# Side-chain swaps in a minibinder against antibiotic biosynthesis monooxygenase

Target sequence: MLVITGFLTFRPEDRDEVLEGLHAVTELSRKDPGCIDYWWAEEIERPNTFRFFEAWESAELFEAHRAMPYEVAFNERYLPKMTGADAHIYTATDRTSAMGS

Starting binder sequence: MREEVAALLREKIASARNEKVRSTMEHMLAFTLQGKKALKPLKTVVGYAKRKFPDDPDIQEVSAALDAYIAAEERS

Predicted structure:
């Protein structure tokens, strides 16, 4: 199981366009084969900094997601607009509820 | 062979009732249309489909056709 998490920061003037793109890519990515979890959230203390969390069944299924035309298009359009970014990949053995359900 | 597999996938996508099955076949189609450069992700999605939907007759049919298509593309 692969987990990827980090953030992207954008200029305030790009905010509305970025939010539209993040909604679209989220809807598509959640349907991808092997997607366990996928979301974006804006940081409270850093406006226009969006954190993301992705969980994939395998590295191979994550790579297949990265190769989808919609994902390539998203990266080509939005990554050049970043003013800051960081991301890390984690390999996890399993995922279990911490809420006791 | 690519055109025939793509036509089969379009037919099954149009009639799919399960959203996850439809999405899986849409991914198969997207990678099939890219030809040889996308054979690796195509194999990955076919393997996923066989594990996730082992008893789905449409998945069984498209996966068999894709196995043959992949073998042919690797020979050429």
């Amino acid at each position: 199981m692969l987990v990827i998490t980090g953030f992207l920061t954008f200029r305030p003037e790009d905010r509305d366009e970025v939010l539209e793109g993040l909604h679209a890519v989220t809807e598509l990515s959640r349907k991808d084969p092997g997607c366990i979890d996928y979301w974006w959230a804006e940081e409270i203390e850093r406006p226009n900094t969006f954190r993301f969390f992705e969980a994939w069944e395998s590295a191979e299924l994550f790579e297949a997601h990265r190769a989808m035309p919609y994902e390539v298009a998203f990266n080509e359009r939005y990554l050049p607009k970043m003013t800051g970014a960081d991301a890390h990949i984690y390999t996890a053995t399993d995922r279990t509820s911490a809420m006791g359900s | 062979m690519r055109e025939e597999v793509a036509a089969l996938l379009r037919e099954k996508i149009a009639s799919a009732r399960n959203e996850k099955v439809r999405s899986t076949m849409e991914h198969m189609l997207a990678f099939t249309l890219q030809g040889k450069k996308a054979l690796k992700p195509l194999k990955t999605v076919v393997g996923y489909a066989k594990r996730k939907f082992p008893d789905d007759p449409d998945i069984q049919e498209v996966s068999a056709a894709l196995d043959a298509y992949i073998a042919a593309e690797e020979r050429s």

The target is an antibiotic biosynthesis monooxygenase, or one domain of it, and the binder is a helical protein of 76 residues. All structures and outcomes described here are computed predictions, not experimental findings.

The site combines nonpolar surface, from target P33, L61, A64, A67 and M68, with the charged K31, D32 and E60. On binder helix 2, E19 forms a salt bridge with target K31, and S23 hydrogen-bonds to that lysine's backbone. Binder H27 hydrogen-bonds to target D32 and lies against P33 and M68, while binder A30 touches M68 and binder F31 covers A64, A67 and M68. On binder helix 3, P41 meets target A64 and A67, T44 meets target E60 and L61, and Y48 meets target P33 and L61.

## T44S

The predicted interaction between the target and the T44S variant is essentially unaffected. Serine lacks threonine's methyl group and loses the contact with target L61 while keeping E60, so that contact appears to contribute little. The starting design remains the parent sequence.

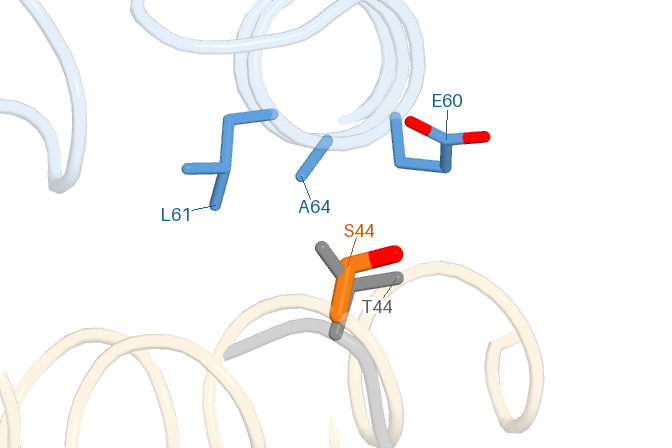
T44S beside target E60, L61 and A64, with the old side chain in gray, the new one in orange and target residues in blue. Here and below, any dashes link polar atoms that lie close in one sampled model; only those that persist from model to model count as bonds in the text.

## K20R + Y48W

Modelling places K20R + Y48W above the parent sequence. Binder position 20 makes no lasting contact as either lysine or arginine. Tryptophan at 48 keeps tyrosine's contacts with target P33 and L61, extends to G34 and hydrogen-bonds to E57. The broader ring, with its NH donor, is the likelier source of the gain, although the swaps are not separated here. Both are carried forward.

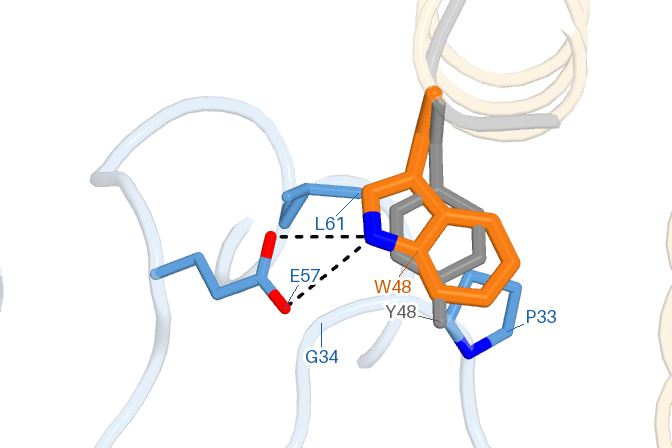
Y48W with target P33, G34, E57 and L61.

## H27D + V45M

There is reason to expect that H27D + V45M makes binding much weaker. Aspartate loses histidine's hydrogen bond to target D32 and its contact with P33, and sets a negative charge close to that of D32. Methionine, like valine, touches target P33, while binder W48 slips away from target G34. Charge repulsion is a plausible cause, but the methionine may share the blame.

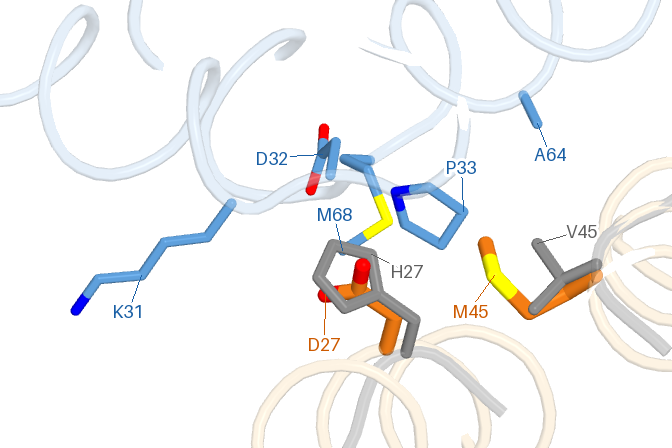
H27D + V45M among target K31, D32, P33, A64 and M68.

## H27I + W48T

The H27I + W48T pair severely compromises predicted affinity. The variant cannot be placed reliably on the target, so its contacts are unknown. Both swaps put a branched side chain in place of a ring that lay against target P33 and made a hydrogen bond, to target D32 from position 27 and to E57 from position 48.

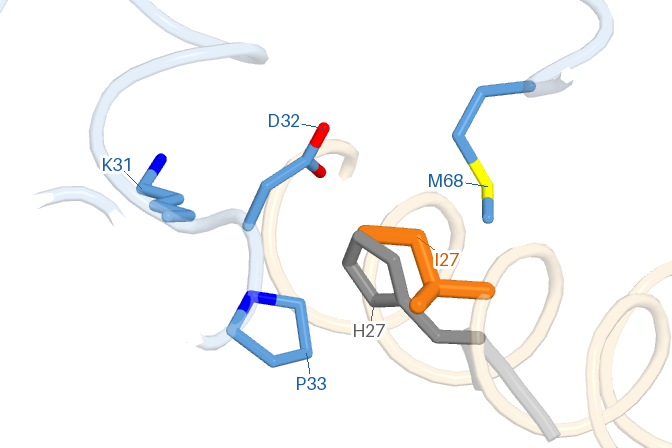
H27I with target K31, D32, P33 and M68.

## T44A + W48K

The modelled interaction with the T44A + W48K variant suffers badly, and no dependable binding geometry emerges. Alanine offers less surface to target E60 and L61. Lysine could in principle pair with target E57, but its thin, flexible chain is probably a poor substitute for a ring spanning P33, G34 and L61.

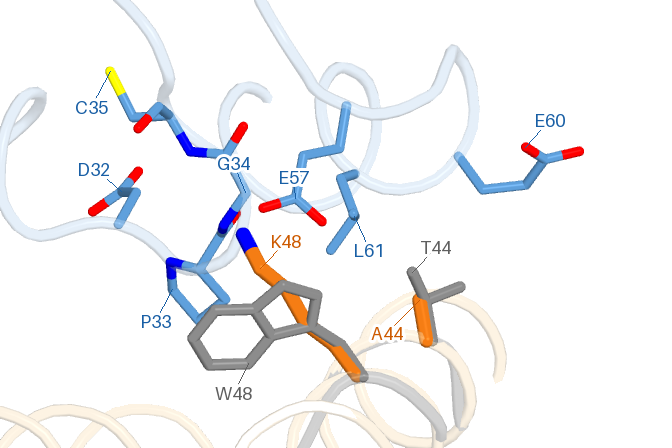
T44A + W48K laid onto the parent sequence's pose, near target P33, G34, E57, E60 and L61.

## W48V

W48V ranks far below the parent sequence in the predictions. The bound arrangement is again uncertain, but this time a single swap is responsible. Nonpolar character alone seems insufficient at binder position 48: valine is presumably too short to cover target P33, G34 and L61, and its side chain cannot hydrogen-bond to E57.

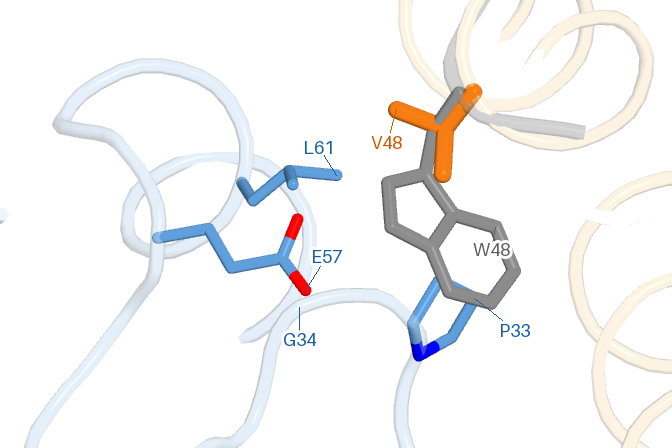
W48V beside target P33, G34, E57 and L61.

## P41Y + V45I

P41Y + V45I is expected to make binding stronger. Tyrosine retains proline's contacts with target A64 and A67 and reaches E63. Isoleucine stays on target P33 and adds A64, and elsewhere binder S23 settles against target K31. The small target alanines plausibly leave room that larger side chains can fill. Both swaps join the parent sequence.

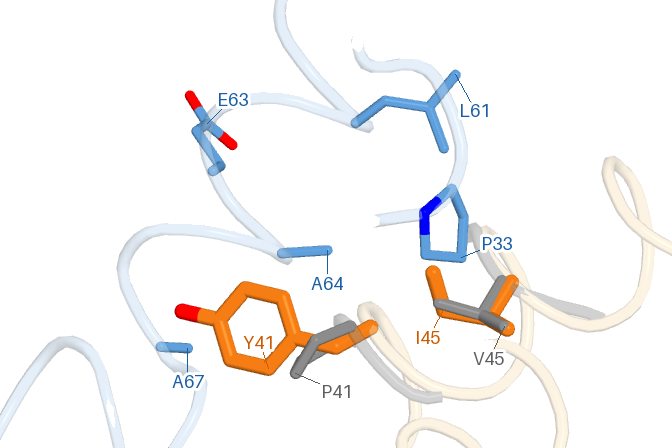
P41Y + V45I with target P33, L61, E63, A64 and A67.

## R20K + I45V

The double reversion R20K + I45V largely spares predicted affinity. Lysine gives up arginine's glancing contact with target K31 and D32, and valine only grazes target P33 and A64. This suggests that binder W48 and Y41 account for most of the earlier gains. The parent sequence keeps R20 and I45.

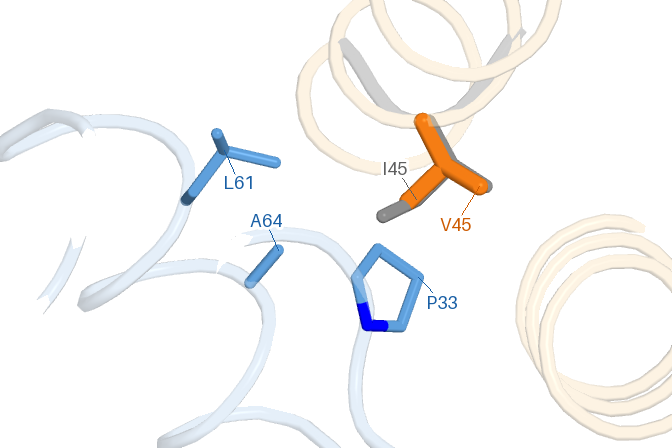
I45V near target P33, L61 and A64.

## F31Q + I45L

The computed interaction with the F31Q + I45L variant suffers greatly, leaving no trustworthy picture of the complex. Glutamine puts a polar amide where phenylalanine covered the nonpolar target A64, A67 and M68. Leucine changes the branching of the side chain that met target P33 and A64. Loss of nonpolar cover is a reasonable explanation, though either swap could contribute.

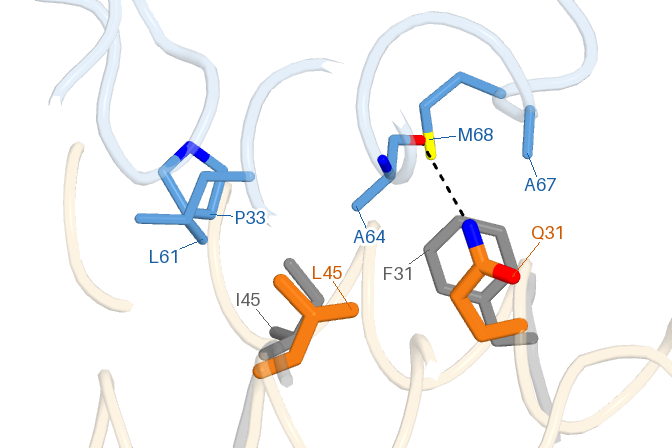
F31Q + I45L with target P33, L61, A64, A67 and M68.

## T24I + E26R

Modelling puts T24I + E26R about level with the parent sequence. The old side chains only brush target P33 and M68, respectively, and the new ones have no stable partner. Elsewhere, binder E19 and S23 release target K31, while binder K52 gains a salt bridge to target E57. These shifts may offset each other, and neither swap is kept.

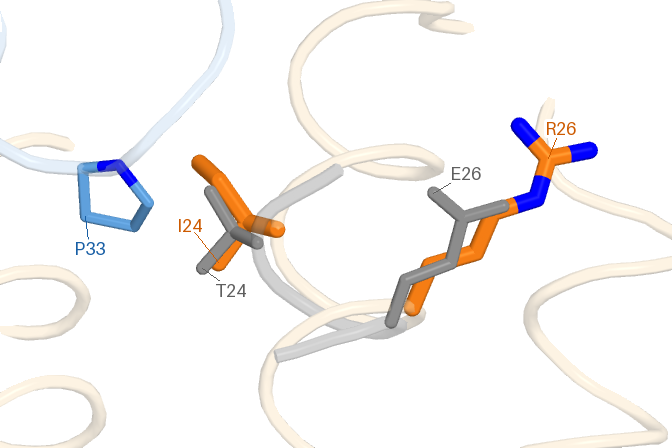
T24I + E26R with target P33.

## W48R + I70F

There is reason to expect weaker binding from W48R + I70F. Arginine still lies along target P33, G34 and L61 and forms a salt bridge with E57, as does binder K52. Binder A30 loses a contact with target P69, and binder position 70, on helix 4, has no steady contact before or after. The contacts do not clearly explain the decline, though a flexible chain may fit less snugly than a rigid ring.

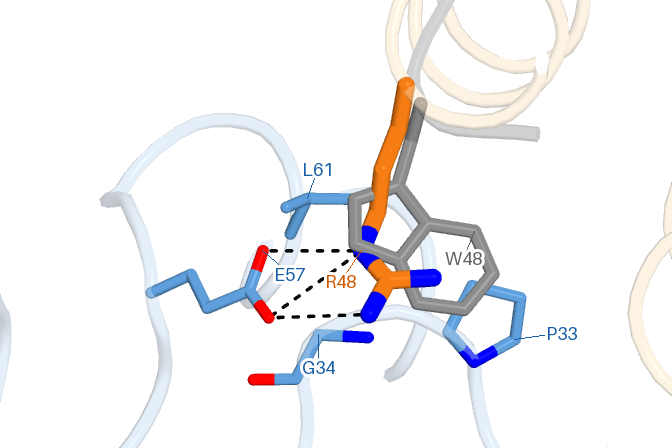
W48R beside target P33, G34, E57 and L61.

## H27R

The H27R swap boosts predicted affinity. Arginine preserves the contacts with target P33 and M68 and replaces the hydrogen bond to D32 with a salt bridge. It also lies against target K31 and hydrogen-bonds to the backbone of L28. Its reach and charge apparently outweigh the loss of binder S23's hydrogen bond to target K31 and of binder A30's contact with target M68. R27 enters the parent sequence.

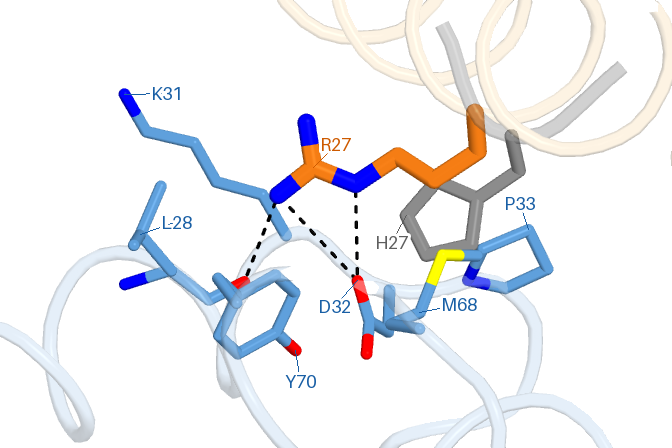
H27R among target L28, K31, D32, P33, M68 and Y70.

## W48R

The predicted interaction suffers heavily when W48R is made alone, and the variant has no well-defined placement on the target. The drop is larger than with W48R + I70F, but the two variants differ at binder positions 27 and 70, and the reason is unclear. In neither does a positive charge for target E57 make up for losing tryptophan.

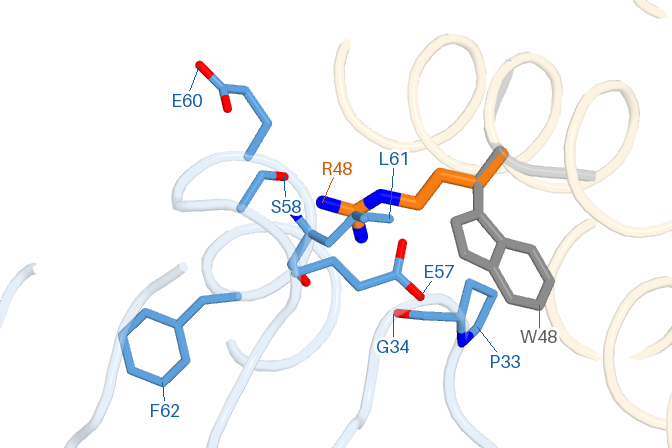
W48R laid onto the parent sequence's pose, near target P33, G34, E57 and L61.

## R27K + I45M

The calculations place R27K + I45M far below the parent sequence. Yet lysine keeps the salt bridge to target D32, the hydrogen bond to the L28 backbone and the neighbouring packing, and methionine still touches target P33. The contacts therefore leave the loss unexplained. Arginine's flat, charged tip may matter, or methionine may be unsuitable at 45, as both variants carrying it fare badly.

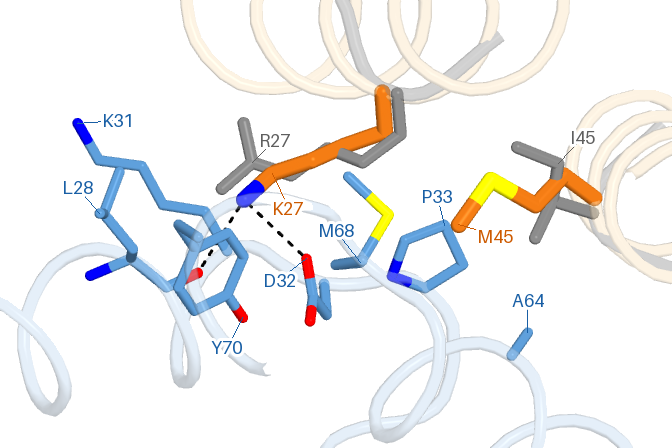
R27K + I45M with target L28, K31, D32, P33, A64 and M68.

## S23W + F31I

S23W + F31I is expected to make binding neither stronger nor weaker. Tryptophan rests on target K31, as serine did. Isoleucine holds target A67 and M68 but loses A64, which binder I45 picks up, and binder Q34 gains a hydrogen bond to the target A67 backbone. In this setting, binder position 31 seems to manage with a nonpolar side chain that is not aromatic. The parent sequence stands.

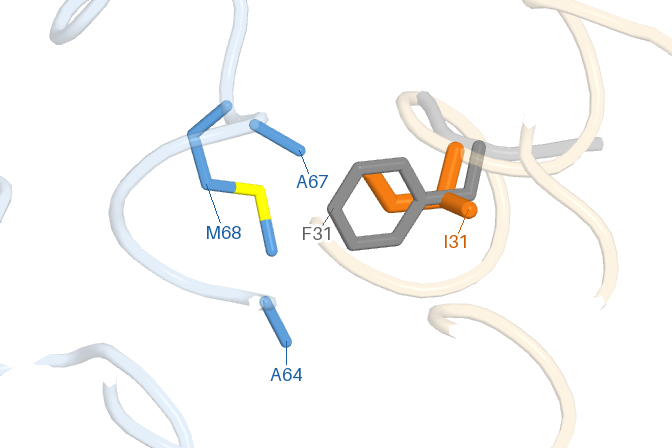
F31I beside target A64, A67 and M68.

## R27Y

The R27Y swap sharply compromises modelled affinity. Tyrosine touches target D32, P33 and M68, but forms neither the salt bridge to D32 nor the hydrogen bond to the L28 backbone. Binder S23 and W48 also lose contact with target K31 and G34, respectively. Bulk at position 27 appears to be no replacement for polar bonding.

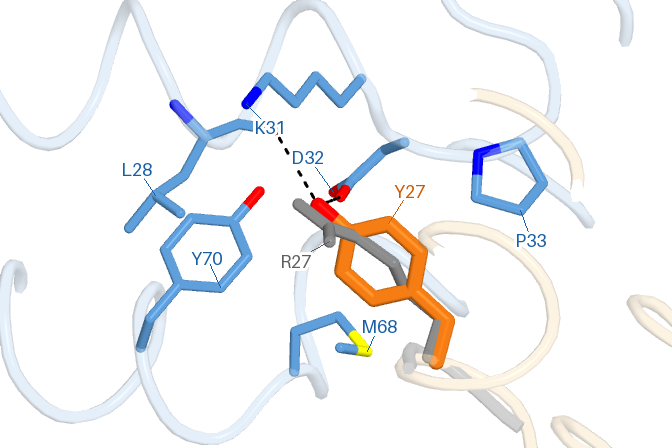
R27Y among target L28, K31, D32, P33, M68 and Y70.

## Y41V + W48M

The computed interaction with the Y41V + W48M variant suffers severely, and its geometry is too uncertain to assign contacts. The swaps remove the rings that covered target E63, A64 and A67 from position 41 and target P33, G34 and L61 from position 48. The result fits a preference for tryptophan at 48, although valine's share is unknown.

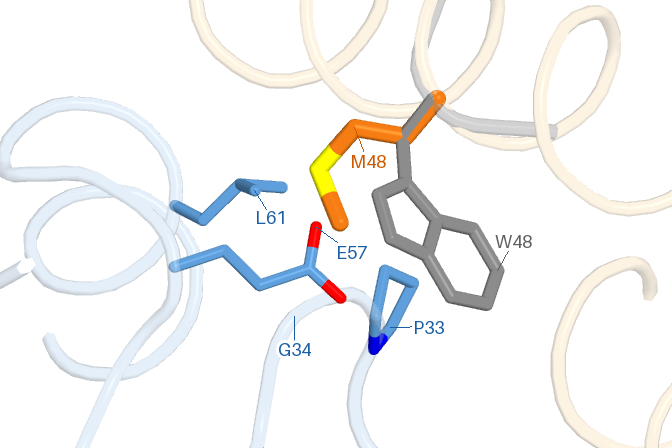
W48M laid onto the parent sequence's pose, with target P33, G34, E57 and L61.

## Y41N + T44V

Modelling leaves Y41N + T44V roughly level with the parent sequence. Asparagine keeps target A64 but loses E63 and A67, while valine, similar in shape to threonine, holds target E60 and L61. Either the tyrosine is dispensable in this background or the more nonpolar valine compensates for it. Neither swap is adopted.

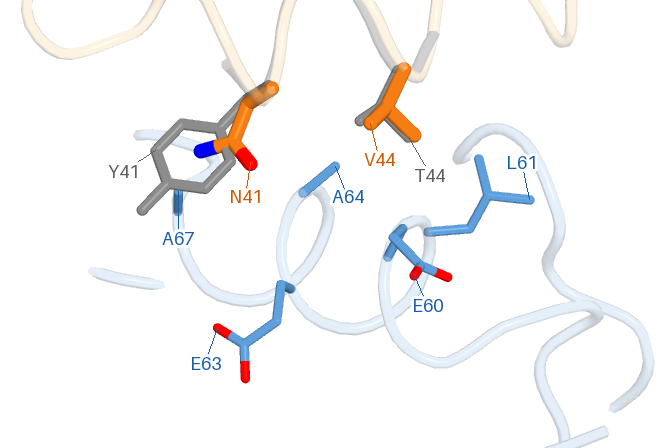
Y41N + T44V with target E60, L61, E63, A64 and A67.

## The final design: K20R + H27R + P41Y + V45I + Y48W

The best design overall is the parent sequence established by H27R. It is predicted to be far better than the starting design, and its interface is modelled with confidence.

Final binder sequence: MREEVAALLREKIASARNERVRSTMERMLAFTLQGKKALKYLKTIVGWAKRKFPDDPDIQEVSAALDAYIAAEERS

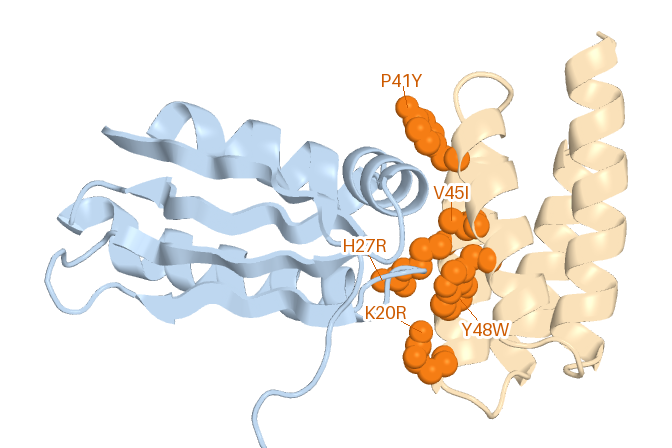
The whole final complex, with the target in pale blue, the binder in pale orange and side chains that differ from the start as orange spheres.

## What this target wants from a binder

The predictions favor a binder anchored at positions 27 and 48, each lying against target P33 while bonding to an acidic side chain. At 27 they favor arginine, which pairs with target D32 and reaches the L28 backbone. At 48 they favor tryptophan, which spans target P33, G34 and L61 and hydrogen-bonds to E57.

Around these anchors, they favor nonpolar cover for target A64, A67 and M68, with phenylalanine or possibly isoleucine at binder position 31. Isoleucine or valine suits position 45, next to target P33. Tyrosine at 41 probably helps but may be replaceable, and binder positions 20, 23, 24, 26 and 44 show tolerance of change.

The predictions argue most clearly against a nonaromatic residue at 48, even a positively charged one, and against tyrosine at 27. Aspartate, isoleucine or lysine at 27, glutamine at 31, and methionine or leucine at 45 also look best avoided, although each is seen only alongside another swap.